# Fitting a minibinder to a Thermocrinis UPF0102 protein

The target is the UPF0102 protein SAMN05444391_1363 from Thermocrinis, or possibly one domain of it.

Target sequence: MSTSKKGRLFEELAVRYLESLGYRILCRNYHCRYSEIDIVAQDGSCLVFVEVKGSNTSCDPLEKVDKRKVQRLLACAEMFLQNHPADECRVDIIVVHKGRLSHIKGVELF

Starting design: MSKKEKIEKKFEELIKELQLTSPLIAAMVRNYFRQFLKAKSKEEKEEIIKRLEKMKEKYSDDEEISKILKEIIKVFKELL

Predicted complex (target, then binder):
């Protein structure tokens, strides 16, 4: 099966989780030039750019994020903000591993 | 005007200037400021300052962004 079907499942799980926390989902699969943001949500007044990943490794689900992917996500987030101004934002990671979700809020990007 | 109010006003002036250059960076820095004000310990506040220092280093090639971030870091340190 294509990675898009597996990624859609992980995205659906992440959306339901975020909604259970009270986040408002603004957009899924926001496409920009050479990248995309899996989920754009609001946590109160804070705009949250969410990357969803699956992990098949034995590594800790809190393992550090690929900085190159985050940098491309930030470029895409900048484009989103040009059209959807917000006072605050952050980047979160949701890792889906063996049916369990780990939510890393405000990932260290630099 | 209280000292805290003066410092917060300075932050707002700096963040508005930063927003003209990069809305993304400004929004991220505003989130750091909210986290800083909510932090319960000096150690948590110092960790937030470290993250802001790393951001400044990332943008060291942009003199305008780096200059504004330097002033913002001073504001955080005054509130430490």
């Amino acid at each position: 099966m294509s990675t898009s079907k597996k990624g859609r499942l992980f995205e659906e799980l992440a959306v339901r989780y975020l909604e259970s926390l009270g986040y408002r989902i603004l957009c899924r699969n926001y496409h920009c030039r050479y990248s995309e943001i899996d989920i754009v949500a609001q946590d109160g007044s804070c705009l949250v750019f969410v990357e969803v990943k699956g992990s098949n490794t034995s590594c800790d689900p809190l393992e550090k994020v690929d900085k190159r992917k985050v940098q491309r996500l930030l470029a895409c987030a900048e484009m989103f903000l040009q059209n959807h101004p917000a006072d605050e934002c952050r980047v979160d990671i949701i890792v889906v591993h063996k049916g369990r979700l780990s939510h890393i809020k405000g990932v260290e990007l630099f | 005007m209280s000292k805290k109010e003066k410092i917060e006003k300075k932050f707002e002036e700096l963040i508005k200037e930063l927003q003209l250059t990069s809305p993304l960076i400004a929004a991220m820095v505003r989130n750091y400021f909210r986290q800083f004000l909510k932090a319960k310990s000096k150690e948590e506040k110092e960790e937030i300052i470290k993250r802001l220092e790393k951001m400044k280093e990332k943008y060291s090639d942009d003199e305008e962004i780096s200059k504004i971030l330097k002033e913002i870091i001073k504001v955080f340190k005054e509130l430490l």

All structures here are computed rather than measured, and each effect rests on a prediction model's score for the interface.

The 80-residue binder presents its second and third helices. On helix 2, L24 lies against the target's helical L74, E78 and L81, and A27 makes a backbone-to-backbone hydrogen bond with the target's strand residue C89. Binder R30, N31 and R34 gather around target E88. Binder M28, with K54, M55, K58 and Y59 from helix 3, surrounds the target's terminal F110, while binder R51 and K54 reach target G106 and E108, respectively.

Each round makes a replacement in the parent, the best design so far.

## Round 1: R51→L

R51→L, on helix 3, is predicted to be neutral. Arginine donates a hydrogen bond to the backbone of target G106, whereas leucine rests against target E108. Either the bond is worth little or the new packing offsets its loss. The parent keeps R51.

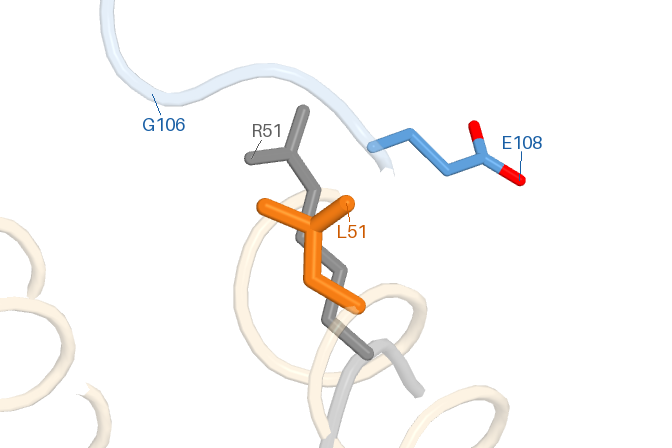
R51→L beside target G106 and E108, with the old side chain gray, the new one orange and target residues blue. Only one of the repeated predictions is pictured each time, with dashes for its possible hydrogen bonds; the text goes by what most predictions agree on, which may be fewer bonds.

## Round 2: A27→E

With A27→E on helix 2, the binder is predicted to bind far worse. Alanine sits against target E88 and C89, close enough for the backbones to bond, but the glutamate variant cannot be placed reliably at all. Probably there is no room for a longer side chain, least of all an acidic one near target D87 and E88. A27 stays.

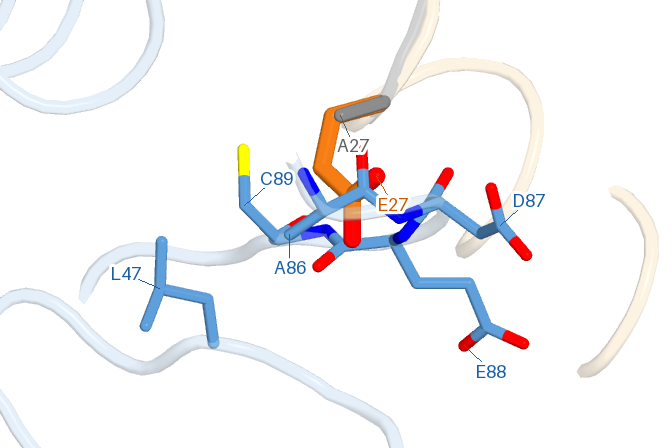
A27→E laid onto the parent's pose, with target L47, A86, D87, E88 and C89.

## Round 3: A26→T

Next door, A26→T has a strongly negative predicted effect. Alanine only grazes target D87, and threonine finds no lasting partner, yet the binder shifts. Its L24 leaves target E78 and L81 for C89, and its A27 loses target E88. Binder P23 now meets target L81, and binder Y32 bonds to the backbone of target F110. A β-branched residue may disturb this stretch of helix, so the parent retains alanine.

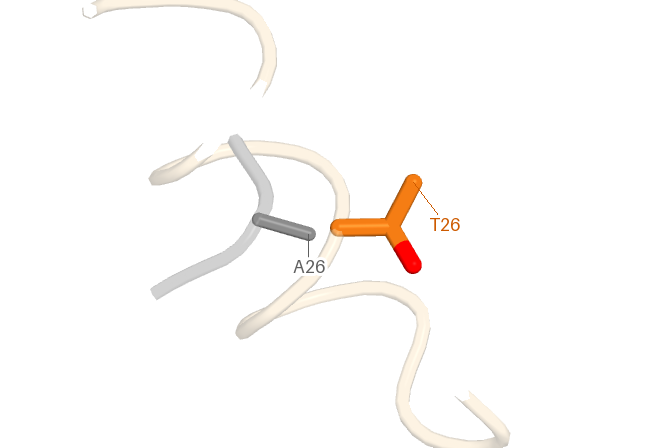
A26→T with the old binder laid onto the new pose, where no target residue is near enough to draw.

## Round 4: L24→V

The L24→V variant is inferior by the score. Leucine spans target L74, E78 and L81, while the shorter valine keeps E78 and L81 but misses L74. Reduced hydrophobic cover of the target helix is a plausible cost in this parent, which keeps L24.

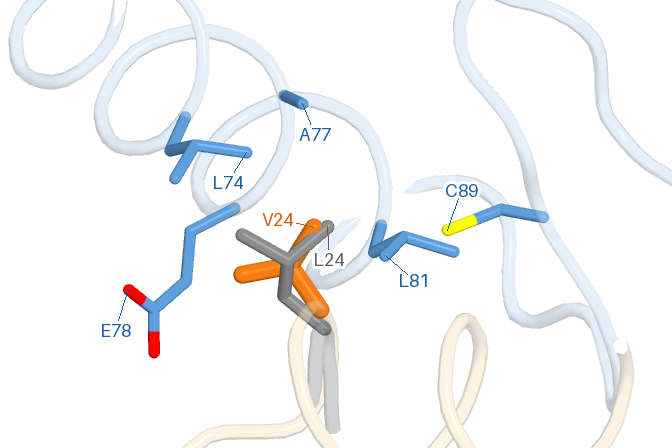
L24→V among target L74, A77, E78, L81 and C89.

## Round 5: K58→F

K58→F, on helix 3, is predicted to be beneficial. Lysine touches only target F110; phenylalanine keeps that contact and adds target K67, V70, Q71 and L74. The ring seems to fill a largely nonpolar space between the target's helix and terminus. Elsewhere, binder S22 and the backbone of binder L24 gain hydrogen bonds to target E78, though binder R30 slips off target E88. This variant becomes the parent.

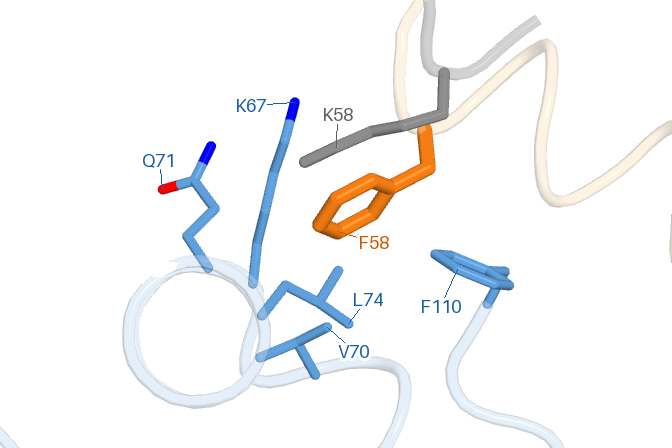
K58→F with target K67, V70, Q71, L74 and F110.

## Round 6: S22→R

S22→R, in the loop entering helix 2, is predicted to be strongly deleterious. Serine's hydrogen bond to target E78 becomes a salt bridge, but the bond from the binder's L24 backbone to E78 disappears. Charge pairing apparently cannot make up for a close fit at the start of the helix. S22 remains.

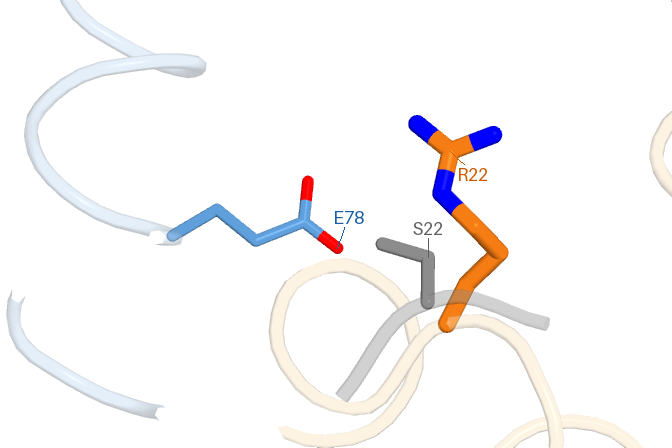
S22→R next to target E78.

## Round 7: R51→L

In the F58 parent, R51→L scores about level. Again, the bond to target G106 gives way to packing on target E108. Binder L24 loses target L81, and binder E47 no longer sits near the like charge of target E108, changes that may cancel. The parent is unchanged.

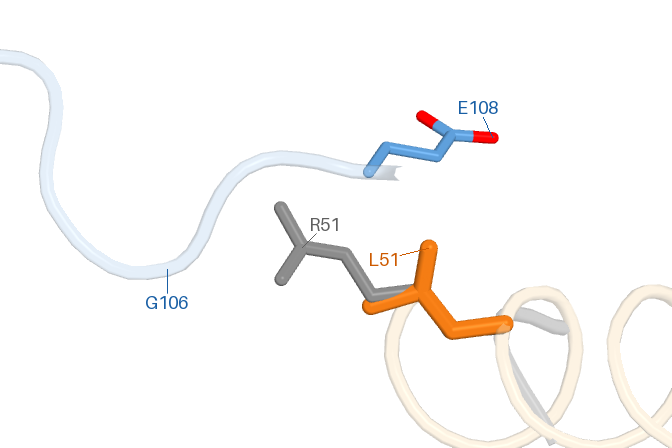
R51→L near target G106 and E108.

## Round 8: S22→L

The binder carrying S22→L is predicted to bind far worse. Leucine touches target E78 but cannot hydrogen-bond through its side chain. Binder L24 trades target A77, E78 and L81 for C89, while binder P23 picks up target L81 and binder I25 picks up target L74. Since arginine also fares badly, serine's small size or its ability to cap a helix probably matters, and it stays.

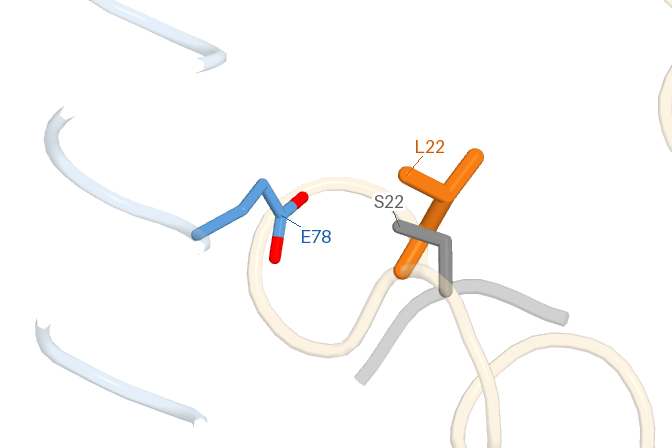
S22→L beside target E78.

## Round 9: Y59→R

For Y59→R on helix 3, the predicted effect is negligible. Tyrosine leans on target F110, arginine holds no consistent contact, and binder F58 loses target L74. These contacts look dispensable, perhaps because other binder residues still cover F110. The parent keeps tyrosine.

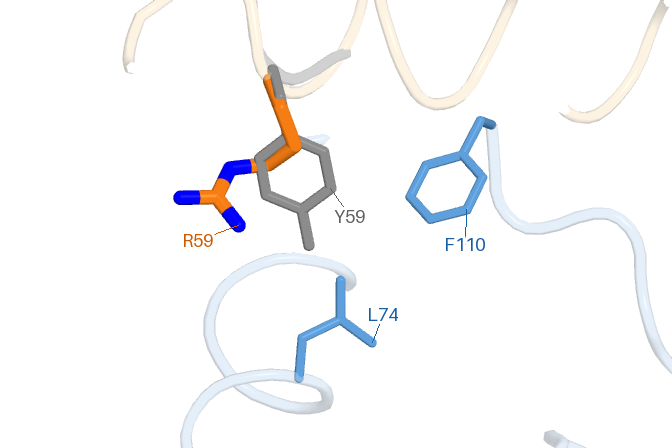
Y59→R with target L74 and F110.

## Round 10: R51→N

R51→N is predicted to be neutral. Like leucine, asparagine gives up the bond to target G106 and lies against target E108. Charged, nonpolar and small polar side chains all score alike, suggesting a tolerant edge of the interface. R51 is retained.

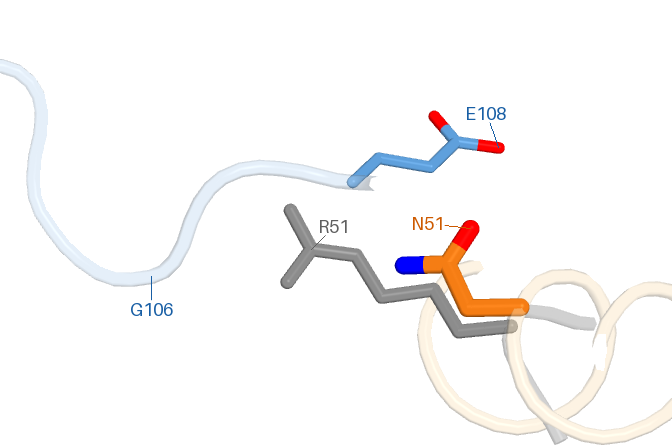
R51→N near target G106 and E108.

## Round 11: F58→Q

The predicted effect of F58→Q is negative. Glutamine keeps target F110 but releases K67, V70, Q71 and L74, and the binder's L24 backbone loses its bond to target E78. It behaves much like the original lysine, supporting the idea that this site needs a broad hydrophobic face. F58 stays.

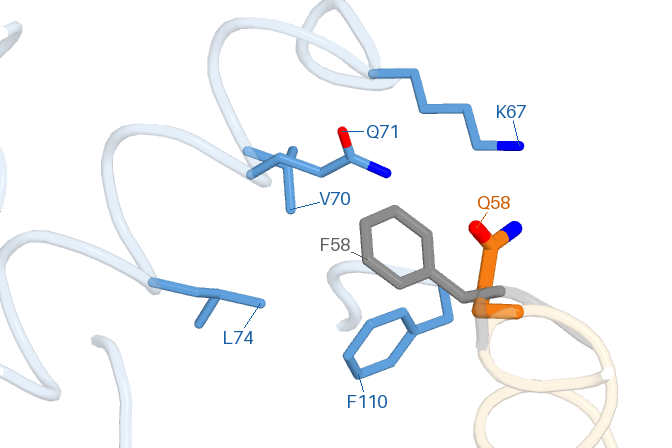
F58→Q with target K67, V70, Q71, L74 and F110.

## Round 12: M55→Y

M55→Y, on helix 3, gives a design inferior by the score. Both residues contact target F110, but with tyrosine, binder M28 loses F110 and binder R51 loses its bond to target G106. As that bond appears expendable, the likelier cause is a rigid ring crowding the packing around F110. The parent keeps methionine.

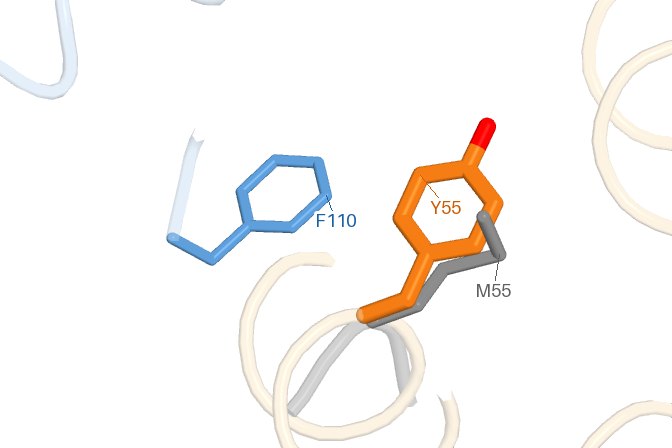
M55→Y against target F110.

## Round 13: L24→V

In the F58 parent, L24→V is predicted to bind better. Valine gives up target A77 and the backbone bond to target E78, but touches L74, E78 and L81. Binder P23 gains packing on target E78 and binder K54 on target E108, while binder S22 loses its bond to E78 and binder F58 loses target L74.

This reverses round 4, and the two parents differ only at position 58. Valine now reaches target L74, so F58 may seat the binder in a way that suits a shorter residue, although these mixed contact changes do not settle the cause. The variant becomes the parent.

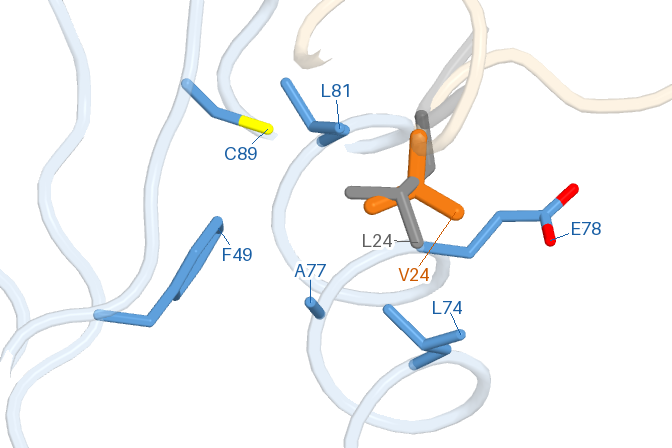
L24→V among target F49, L74, A77, E78, L81 and C89.

## Round 14: V75→L

On helix 4, V75→L is predicted to be neutral. Neither residue makes sustained contact with the target, as fits a conservative replacement away from the interface. V75 remains.

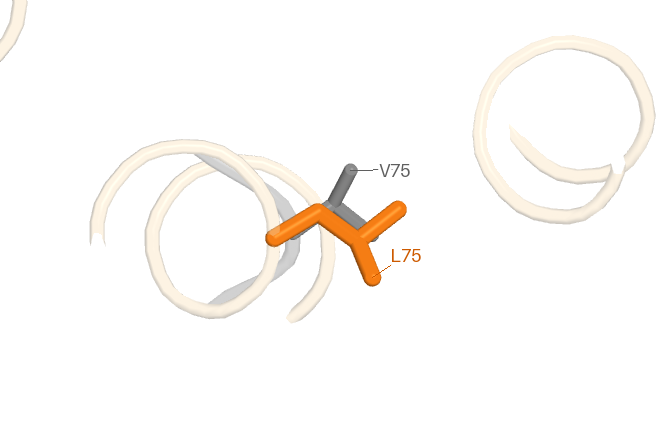
V75→L, with no target residue near enough to draw.

## Round 15: R51→L

With V24 and F58 in place, R51→L leaves the score essentially unchanged. The familiar exchange recurs, from a bond with target G106 to packing on target E108, so this tolerance holds across parents. Arginine stays.

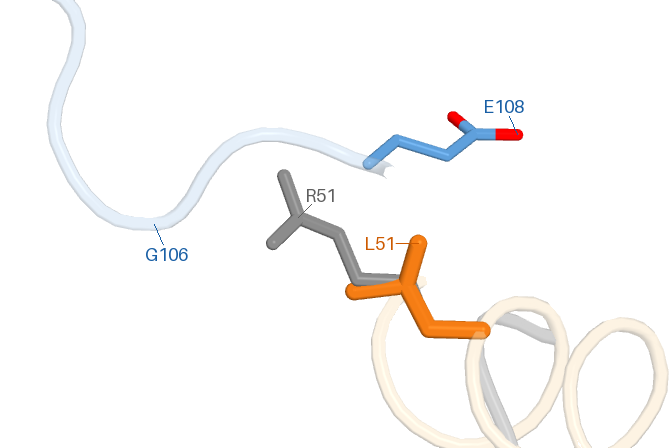
R51→L alongside target G106 and E108.

## Round 16: N31→Y

N31→Y, on helix 2, is predicted to bind about as well as the parent. Asparagine touches and hydrogen-bonds to target E88, whereas tyrosine lies against target R90, and binder K54 loses its packing on target E108. Aromatic contact with arginine may offset these losses. The parent keeps N31.

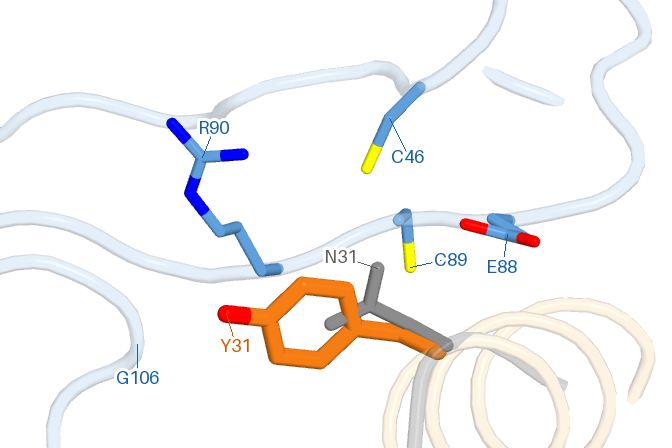
N31→Y with target C46, E88, C89, R90 and G106.

## What the target wants from a binder

The best design is the round 13 variant, L24→V/K58→F, which is far superior to the start by the score and has a confidently predicted interface.

Final design: MSKKEKIEKKFEELIKELQLTSPVIAAMVRNYFRQFLKAKSKEEKEEIIKRLEKMKEFYSDDEEISKILKEIIKVFKELL

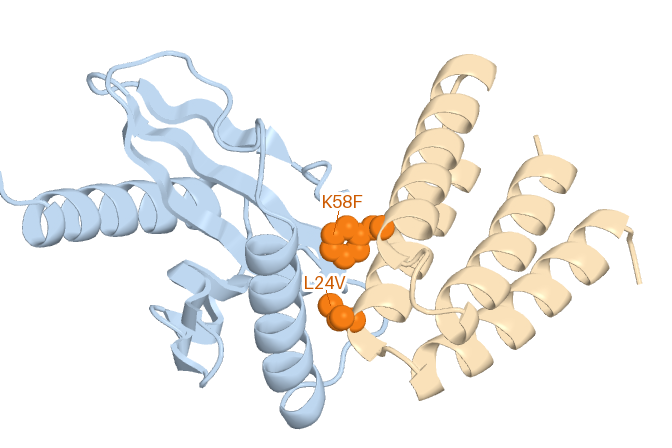
The final complex, with the target pale blue, the binder pale orange and the replaced side chains at 24 and 58 as orange spheres.

The predictions favor hydrophobic cover of the target's helix and terminal F110. At binder position 58, phenylalanine bridges F110 to target K67, V70 and Q71, which lysine and glutamine do not. Position 24 suits an aliphatic residue against target L74, E78 and L81, with valine preferred to leucine only once F58 is present. Flexible M55 is favored over tyrosine beside target F110, which binder M28 also covers.

Along helix 2 and its approach, the predictions favor the small residues S22, A26 and A27, the last allowing a backbone bond to target C89. Binder R34 and K54 form salt bridges with target E88 and E108, though their worth is untested, and positions 31, 51 and 59 tolerate the replacements tried. The changes to avoid, by these predictions, are bulk at 22, threonine at 26 and glutamate at 27, even when the larger side chain offers a new salt bridge, as arginine does at 22.